Mutating a minibinder against a sugar-binding protein

The target was a sugar-binding protein from Gammaproteobacteria.

Target sequence: MTNPPTATRPITPENCRYYMTYTGIQLPLKLVNELEPGAISNRNTYFLAEYDDAGRVTLCQKVVYGEIELEHRYHYHDNGNLKRAEILNAENETHVMQYTEQGRMIAI

Starting binder sequence: EYKLIFDNDPDGQVNIFVIIGNNSMAGISKDGDDYILEIVDQDNKSSKIKVPAKDFKGVFQTDKNDPKVEKYVAVMIKYVKEYLAQ

Folding the sequences together gives this model.
């Protein structure tokens, strides 16, 4: 399965939040220090997150000087546990991590 | 083996982030003068251990192309393996 759009995507304001950074390495990333949308125009680096209707983060992007340098997409099991993380770095290399319903990493 | 996910964010708290053997992850961060290794095991449980500063001094000023990255990663993996073997 491939993700065809990698350059520019529409972002809906209703489901989008902005943050200064993240903390820790556990996935989904814990974004911290939420920013008002007006504050991002004064910053070179910020994080953008989209959420589903259940309030779970589905997209996390690091934006540096208007360019996406890191992108995570998250998919969830029906029980709400993380199922898959698709990690795209600044070199457009993709790493995929998968998890069981119990949260155990699956060797690929 | 490992896969390197590198993040050098001026506001970030983590610099080197690795996926180890498809069953664990580790990241190095700083808390005051202490260097903290976060370890996420195969059951997605997070643990934080303090590691010697001598092994990681300079890590937050190191970019992804610096040859020292491989040395930091090797030391991180050593501590991760020791921790998980307990």
């Amino acid at each position: 399965m491939t993700n065809p759009p990698t350059a520019t995507r529409p972002i809906t304001p209703e489901n989008c939040r902005y943050y200064m950074t993240y903390t820790g390495i556990q996935l989904p990333l814990k974004l911290v220090n939420e920013l008002e949308p007006g504050a991002i125009s004064n910053r070179n680096t910020y994080f953008l997150a989209e959420y589903d209707d259940a309030g779970r983060v589905t997209l996390c992007q690091k934006v540096v000087y208007g360019e996406i340098e890191l992108e995570h997409r998250y998919h969830y099991h029906d029980n709400g546990n993380l199922k898959r993380a698709e990690i795209l770095n600044a070199e457009n290399e993709t790493h995929v991590m998968q998890y069981t319903e119990q949260g155990r990493m699956i060797a690929i | 083996e490992y896969k390197l996910i590198f993040d050098n964010d001026p506001d970030g708290q983590v610099n080197i982030f690795v996926i180890i053997g498809n069953n664990s992850m580790a990241g190095i961060s700083k808390d005051g003068d202490d260097y903290i290794l976060e370890i996420v095991d195969q059951d997605n449980k997070s643990s934080k251990i303090k590691v010697p500063a001598k092994d990681f001094k300079g890590v937050f000023q190191t970019d992804k192309n610096d040859p020292k990255v491989e040395k930091y990663v090797a030391v991180m993996i050593k501590y991760v393996k020791e921790y998980l073997a307990q």

All structures and outcomes described here were predicted by computation, and none was verified by measurement.

1. The first mutant changed binder phenylalanine 17 to asparagine and valine 40 to tryptophan, in strands 2 and 4. Both old residues had rested against target Ile25, and Val40 also against Gln26. Predicted binding fell sharply, and the starting design remained the incumbent, the best so far. The new residues kept those contacts, but binder Glu38 lost its packing on target Gly24 and its hydrogen bond to the Ile25 backbone. Asparagine may have covered the nonpolar isoleucine poorly, or tryptophan may have crowded the site.

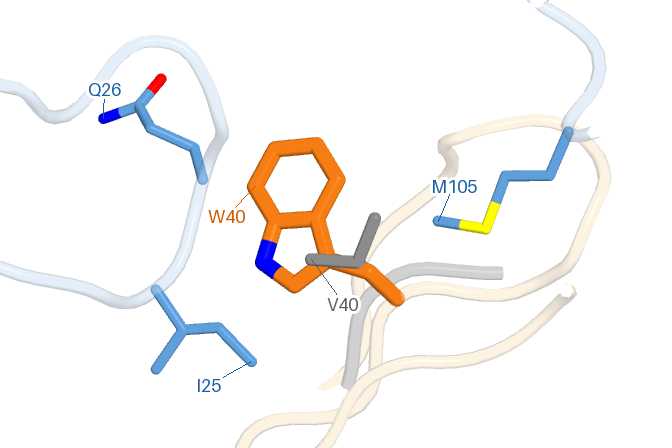
Valine 40 to tryptophan, with the old side chain gray, the new one orange, and target Ile25, Gln26 and Met105 blue. These views use one predicted model apiece and draw its polar contacts as dashes; the text follows the consensus of the predictions, so the two can differ.

2. This mutant changed binder leucine 4 to alanine in strand 1, where the leucine had only grazed target His95. The computed effect on binding was favorable, and the mutant became the incumbent. Ala4 packed against His95 and binder Phe17 reached target Leu27, although binder Ile5 left target Ile87. The smaller side chain probably let the strand settle closer to the target.

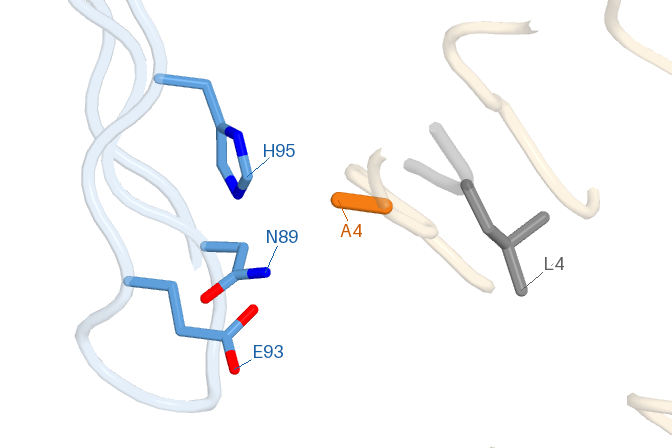
Leucine 4 to alanine, with target Asn89, Glu93 and His95.

3. In binder strand 3, the mutation was glycine 27 to valine. The glycine had made marginal contact with target Ile25. The binder was expected to bind much less tightly, and the incumbent stayed. The mutant could not be placed reliably on the target, so its contacts were unknown. Possibly a branched side chain had no room where glycine had fitted.

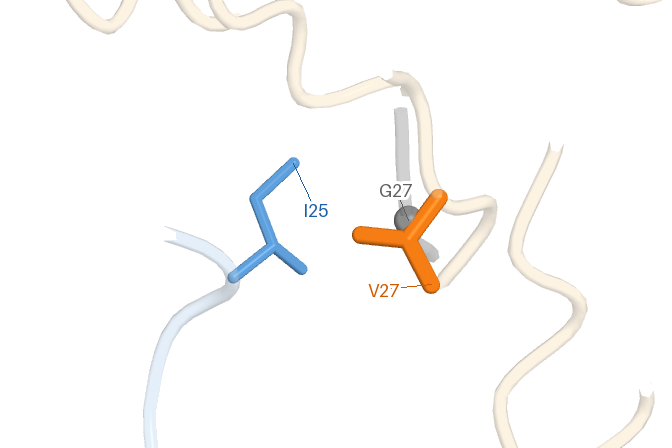
Glycine 27 to valine, with target Ile25.

4. This mutant changed binder aspartate 7 to phenylalanine in strand 1. The aspartate had hydrogen-bonded to target Tyr22, packed against Tyr22 and Leu70, and formed a salt bridge with Lys62. The mutant lost to the incumbent on predicted affinity. Phe7 lay against target Leu70, His72 and Ile87, but this packing apparently did not repay the loss of polar bonds that a phenyl ring cannot make.

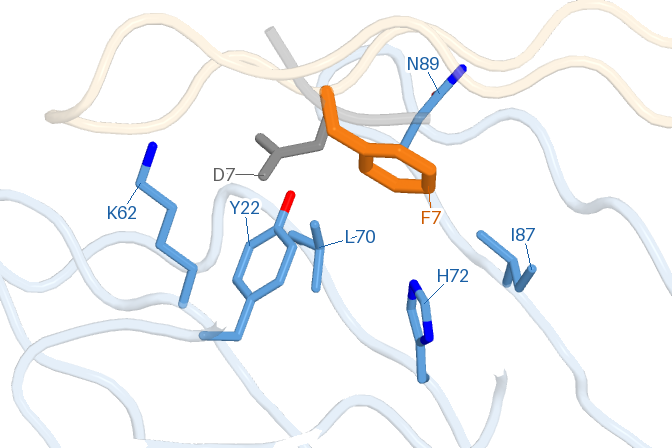
Aspartate 7 to phenylalanine, with target Tyr22, Lys62, Leu70, His72 and Ile87.

5. Binder isoleucine 19 to valine, in strand 2, came with alanine 26 to leucine, in strand 3. Ile19 had packed against target Met97, while Ala26 had only brushed Ile25. The binding prediction was a loss, and both mutations were dropped. Val19 scarcely reached target Met97 and Met105, and Leu26 got no better hold on Ile25. Shortening residue 19 may have loosened the packing, though the leucine could also have contributed.

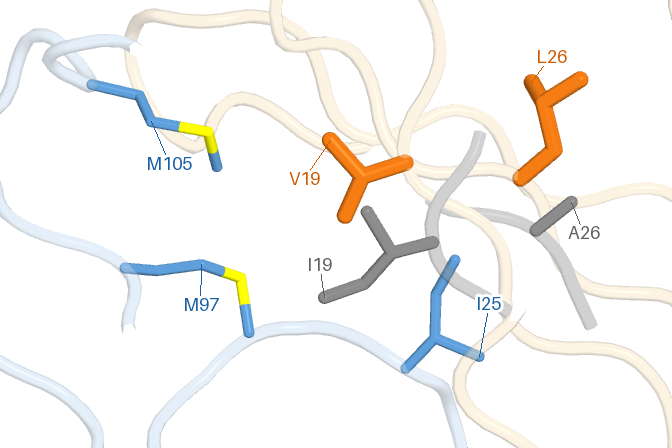
Isoleucine 19 to valine and alanine 26 to leucine, with target Ile25, Met97 and Met105.

6. This mutant changed binder lysine 3 to glutamate, in strand 1, and asparagine 22 to aspartate, in a loop. Lys3 had lightly touched target His95, as Asn22 had Ala107 and Ile108. The pair reduced modelled binding relative to the incumbent and was discarded. Glu3 hydrogen-bonded to and packed against target His95, and Asp22 packed against Ala107. These added contacts did not explain the result.

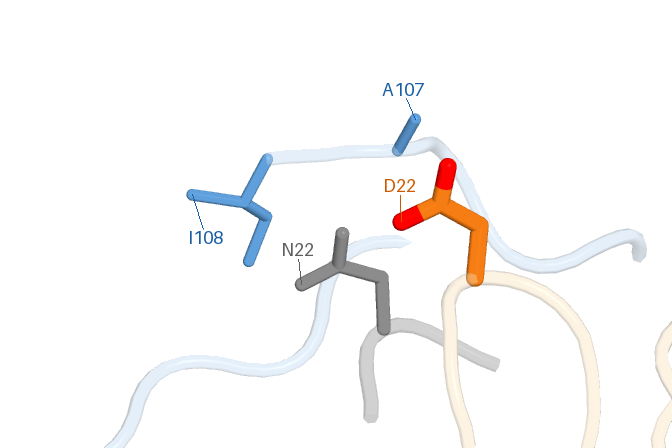
Asparagine 22 to aspartate, with target Ala107 and Ile108.

7. Binder isoleucine 19 to leucine was paired with valine 40 to alanine. Ile19 had contacted target Met97, and Val40 had covered target Ile25 and Gln26. The computed effect on binding was strongly unfavorable, leaving the incumbent in place. Leu19 hardly met Met97, Ala40 kept only Ile25, and binder Phe17 lost target Leu27. Thinner packing at either mutated site was a plausible cause.

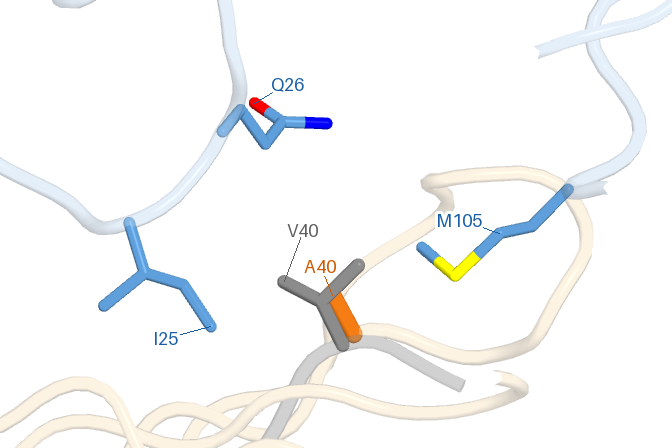
Valine 40 to alanine, with target Ile25, Gln26 and Met105.

8. In binder strand 5, the mutations were asparagine 44 to serine and serine 46 to glycine. The Asn44 backbone had hydrogen-bonded to target Gln26, against which Ser46 had packed. The mutant was expected to bind less tightly and was not kept. Ser44 preserved the backbone bond and added a hydrogen bond to the backbone of target Gly103, while Gly46 nearly lost Gln26. Glycine may also have made the strand too flexible.

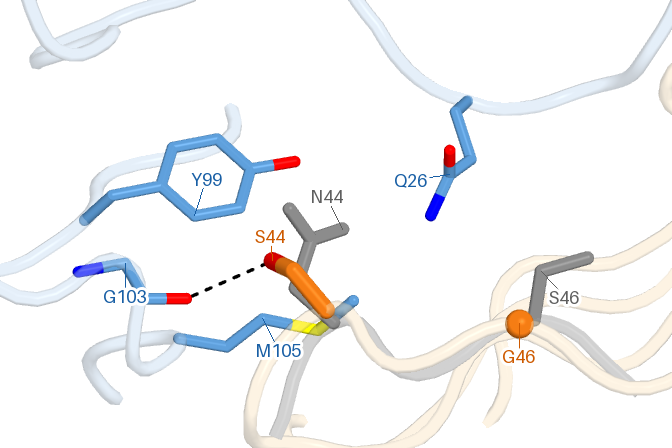
Asparagine 44 to serine and serine 46 to glycine, with target Gln26, Tyr99, Gly103 and Met105.

9. This mutant changed only binder isoleucine 19 to methionine, at the contact with target Met97. It trailed the incumbent on predicted affinity. Met19 reached both His95 and Met97 on the target, but binder Phe17 lost target Leu27. Together with the valine and leucine mutants, this suggested that isoleucine's particular shape suited the site, beyond its being nonpolar.

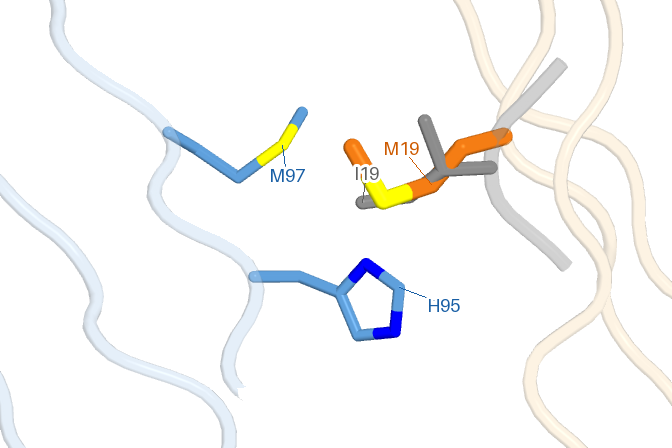
Isoleucine 19 to methionine, with target His95 and Met97.

10. Binder phenylalanine 17 to arginine came with methionine 25 to phenylalanine, in strand 3. Phe17 had packed against target Tyr22, Ile25 and Leu27, and Met25 against target Leu27, Met97 and Met105. The binding prediction was a large loss, and the incumbent stayed. The binder shifted, with Arg17 hydrogen-bonding to the target Ile25 backbone and Phe25 lying on Ile25 and Met97. Binder Asp7 lost its bonds to target Tyr22 and Lys62. A charge on this nonpolar patch, a rigid ring replacing methionine, or both may have forced the move.

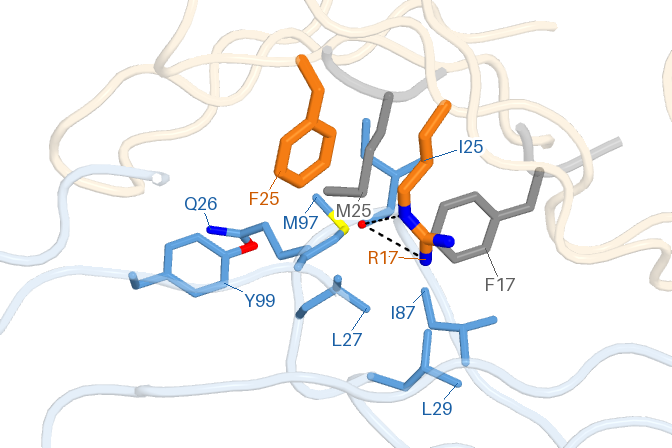
Phenylalanine 17 to arginine and methionine 25 to phenylalanine, with target Ile25, Leu27 and Met97 among the residues shown.

11. This mutant changed binder phenylalanine 6 to methionine, in strand 1, and aspartate 9 to asparagine, in the following loop. Phe6 had packed against target Ile87 and His95, and Asp9 had formed a salt bridge with target Lys62. The pair improved predicted binding, giving a new incumbent. Met6 kept the ring's partners, while Asn9 only skimmed target Thr21, Tyr22 and Lys62. Binder Ile19 and Met25 lost target Met97 and Met105, respectively. Flexible methionine may have seated the strand better, but neither mutation was tested alone.

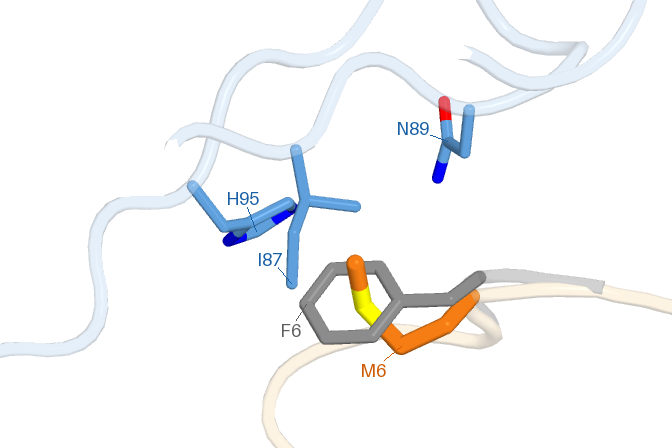
Phenylalanine 6 to methionine, with target Ile87, Asn89 and His95.

12. In a binder loop, the mutation was glutamine 42 to tyrosine. The glutamine had hydrogen-bonded to and packed against target Arg104, and its backbone had bonded to that of Met105. The computed effect on binding was unfavorable, so glutamine stayed. Tyr42 kept the packing and backbone bond but lost the hydrogen bond to Arg104, which the amide probably suited better. The backbone of binder Ile5 also lost a hydrogen bond to target Asn89.

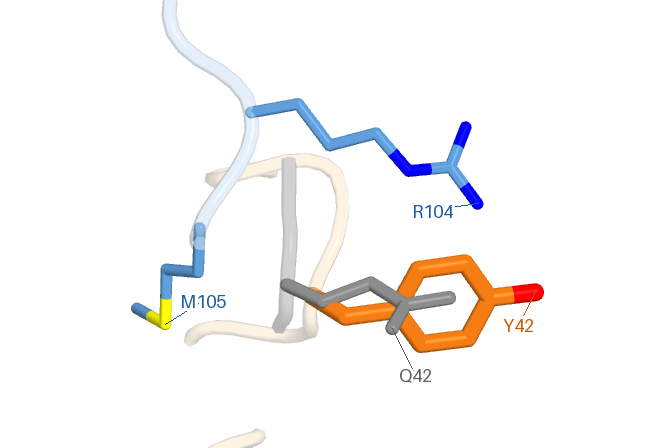
Glutamine 42 to tyrosine, with target Arg104 and Met105.

13. Binder asparagine 8 to arginine, in a loop, came with aspartate 41 to arginine, in strand 4. The old residues had only grazed target Lys62 and Met105, respectively. The mutant was expected to bind less tightly than the incumbent. The Arg8 backbone hydrogen-bonded to Lys62 and Arg41 remained peripheral, but binder Ala4, Ile5 and Met6 lost their respective contacts with target His95, Asn89 and Ile87. Added positive charge near target Lys62 and Arg104 may have disturbed the fit.

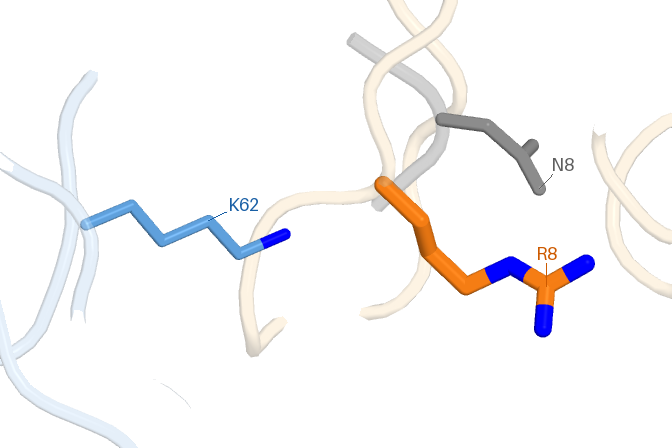
Asparagine 8 to arginine, with target Lys62.

14. This mutant changed binder valine 14 to isoleucine, in a loop where valine had nestled against target Tyr22, Thr23 and Gly24. It lost to the incumbent on modelled affinity. Ile14 packed against target Tyr22 and Ile25, and binder strand 1 lost contacts with target His95, Asn89 and Ile87. Even one extra carbon seemed enough to disturb the seating elsewhere.

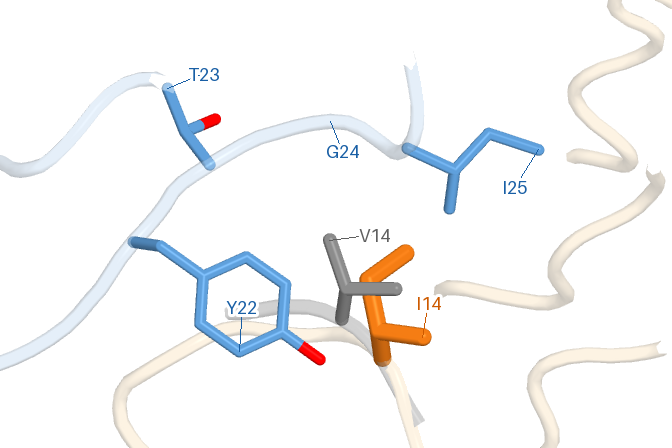
Valine 14 to isoleucine, with target Tyr22, Thr23, Gly24 and Ile25.

15. Binder alanine 4 to leucine was paired with phenylalanine 17 to glutamine. Ala4 had rested on target His95, and Phe17 on target Ile25 and Leu27. The binding prediction was a large loss, and neither mutation was kept. Leu4 again only grazed His95. Gln17 kept Ile25 and hydrogen-bonded to target Tyr22, but lost Leu27. Restored bulk at position 4 and reduced nonpolar cover at 17 could both have contributed.

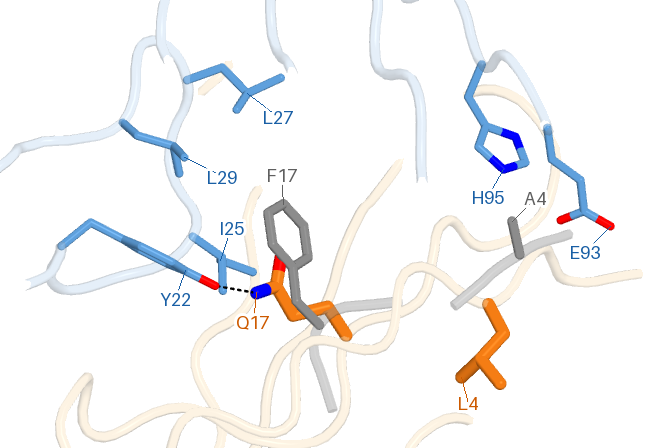
Alanine 4 to leucine and phenylalanine 17 to glutamine, with target Tyr22, Ile25, Leu27 and His95.

16. This mutant changed binder methionine 6 to valine, where methionine had spanned target Ile87 and His95. Predicted binding dropped far below the incumbent's. Val6 made no consistent contact with the target, and neighboring Ala4 and Ile5 lost target His95 and Asn89. Although nonpolar, valine was probably too short to reach the surface that methionine and phenylalanine had covered.

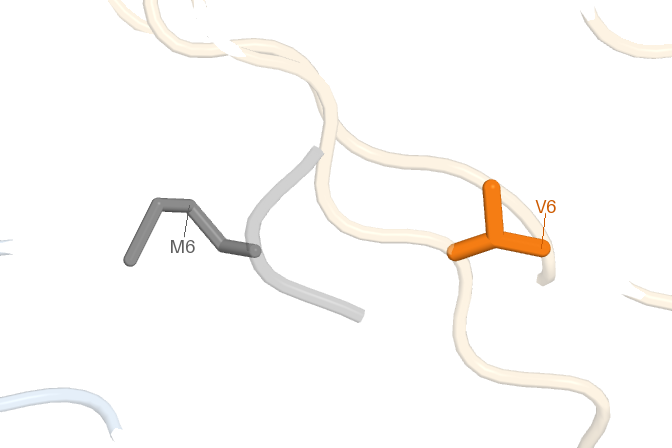
Methionine 6 to valine, with the old binder overlaid on the new pose and no target residue near enough to draw.

17. The next mutation was binder methionine 6 to serine, at the same contact with target Ile87 and His95. The computed effect on binding was strongly unfavorable, and methionine stayed. Ser6 merely brushed target Leu70 and Ile87, and the binder Ile5 backbone lost its bond to target Asn89. This again suggested a need for a long, nonpolar side chain.

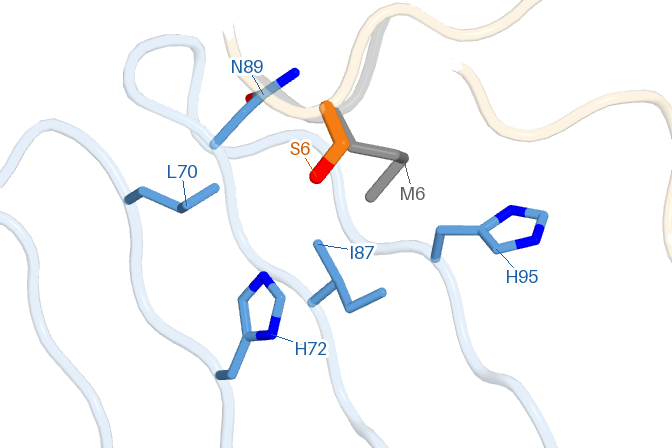
Methionine 6 to serine, with target Leu70, Ile87, Asn89 and His95.

18. Binder asparagine 23 to glutamate, in strand 3, came with valine 40 to isoleucine. Asn23 had scarcely touched target Met105, while Val40 had packed against target Ile25 and Gln26. The mutant was expected to bind less tightly and was set aside. Glu23 stayed peripheral and Ile40 added Met105 to valine's partners, but binder residues 4 to 6 lost contacts with target His95, Asn89 and Ile87. Extra bulk at position 40 may have unsettled strand 1, though the glutamate's part was unresolved.

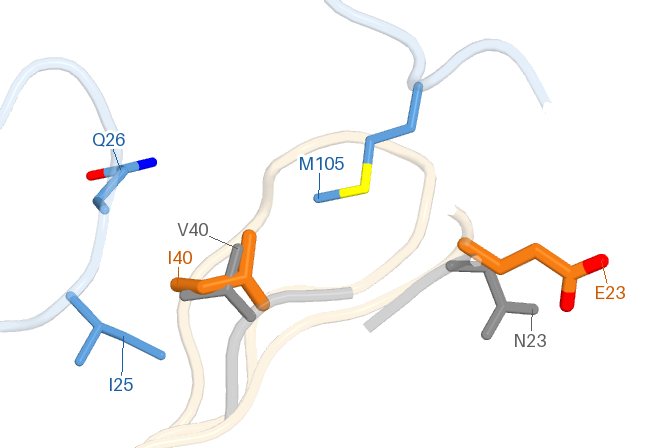
Asparagine 23 to glutamate and valine 40 to isoleucine, with target Ile25, Gln26 and Met105.

19. This mutant changed binder asparagine 9 to histidine and phenylalanine 17 to tyrosine. Asn9 had skimmed target Thr21, Tyr22 and Lys62, and Phe17 had covered target Ile25 and Leu27. The mutant lost heavily to the incumbent on predicted affinity. His9 packed against and hydrogen-bonded to Thr21. Tyr17 kept Ile25 and hydrogen-bonded to target His72 but left Leu27, and binder residues 4 to 6 again lost contacts. The new polar bonds may have come at the expense of a better overall fit.

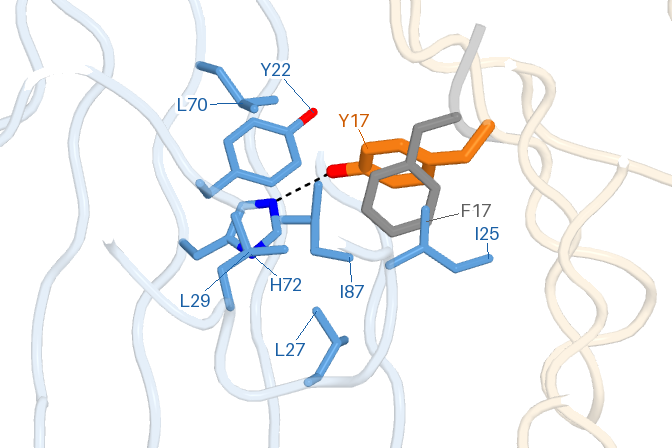
Phenylalanine 17 to tyrosine, with target Tyr22, Ile25, Leu27 and His72 among the residues shown.

The best design was mutant 11, which carried leucine 4 to alanine, phenylalanine 6 to methionine and aspartate 9 to asparagine. It was predicted to bind better than the starting design, and its interface was modelled with confidence.

Final binder sequence: EYKAIMDNNPDGQVNIFVIIGNNSMAGISKDGDDYILEIVDQDNKSSKIKVPAKDFKGVFQTDKNDPKVEKYVAVMIKYVKEYLAQ

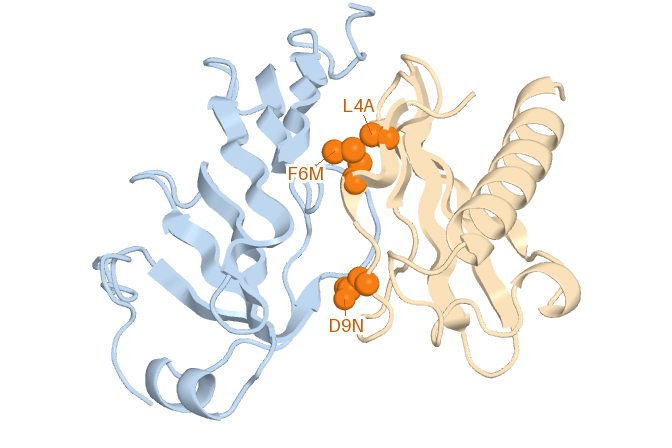
The final complex, with the target pale blue, the binder pale orange, and side chains that differ from the start as orange spheres.

In binder strand 1, the predictions favored a small residue at position 4 against target His95, a long nonpolar one at 6 across Ile87 and His95, and aspartate at 7 to engage Tyr22 and Lys62. The hydrogen bond from the binder Ile5 backbone to target Asn89 appeared to mark a good fit, since every mutant of the final design lost it and fared worse.

Around target residues 22 to 27, the predictions favored closely fitted nonpolar side chains: binder Val14, Phe17, Met25 and Val40, although the last three were only ever changed alongside another mutation. They also favored keeping binder Ile19 and Gly27, and Gln42 as a hydrogen-bond partner for target Arg104. Binder Glu38 bonded to the target Ile25 backbone, and binder Asp43 and Lys64 formed salt bridges with target Arg104 and Glu69, but these positions went untested.

The predictions argued against short side chains at binder position 6, added bulk at 4, 14 or 27, and aromatic replacements at 7 or 42. Less directly, they argued against polar groups at 17 and resizing 40. Overall they favored keeping the whole interface seated, because a new local contact often came with losses elsewhere and weaker predicted binding.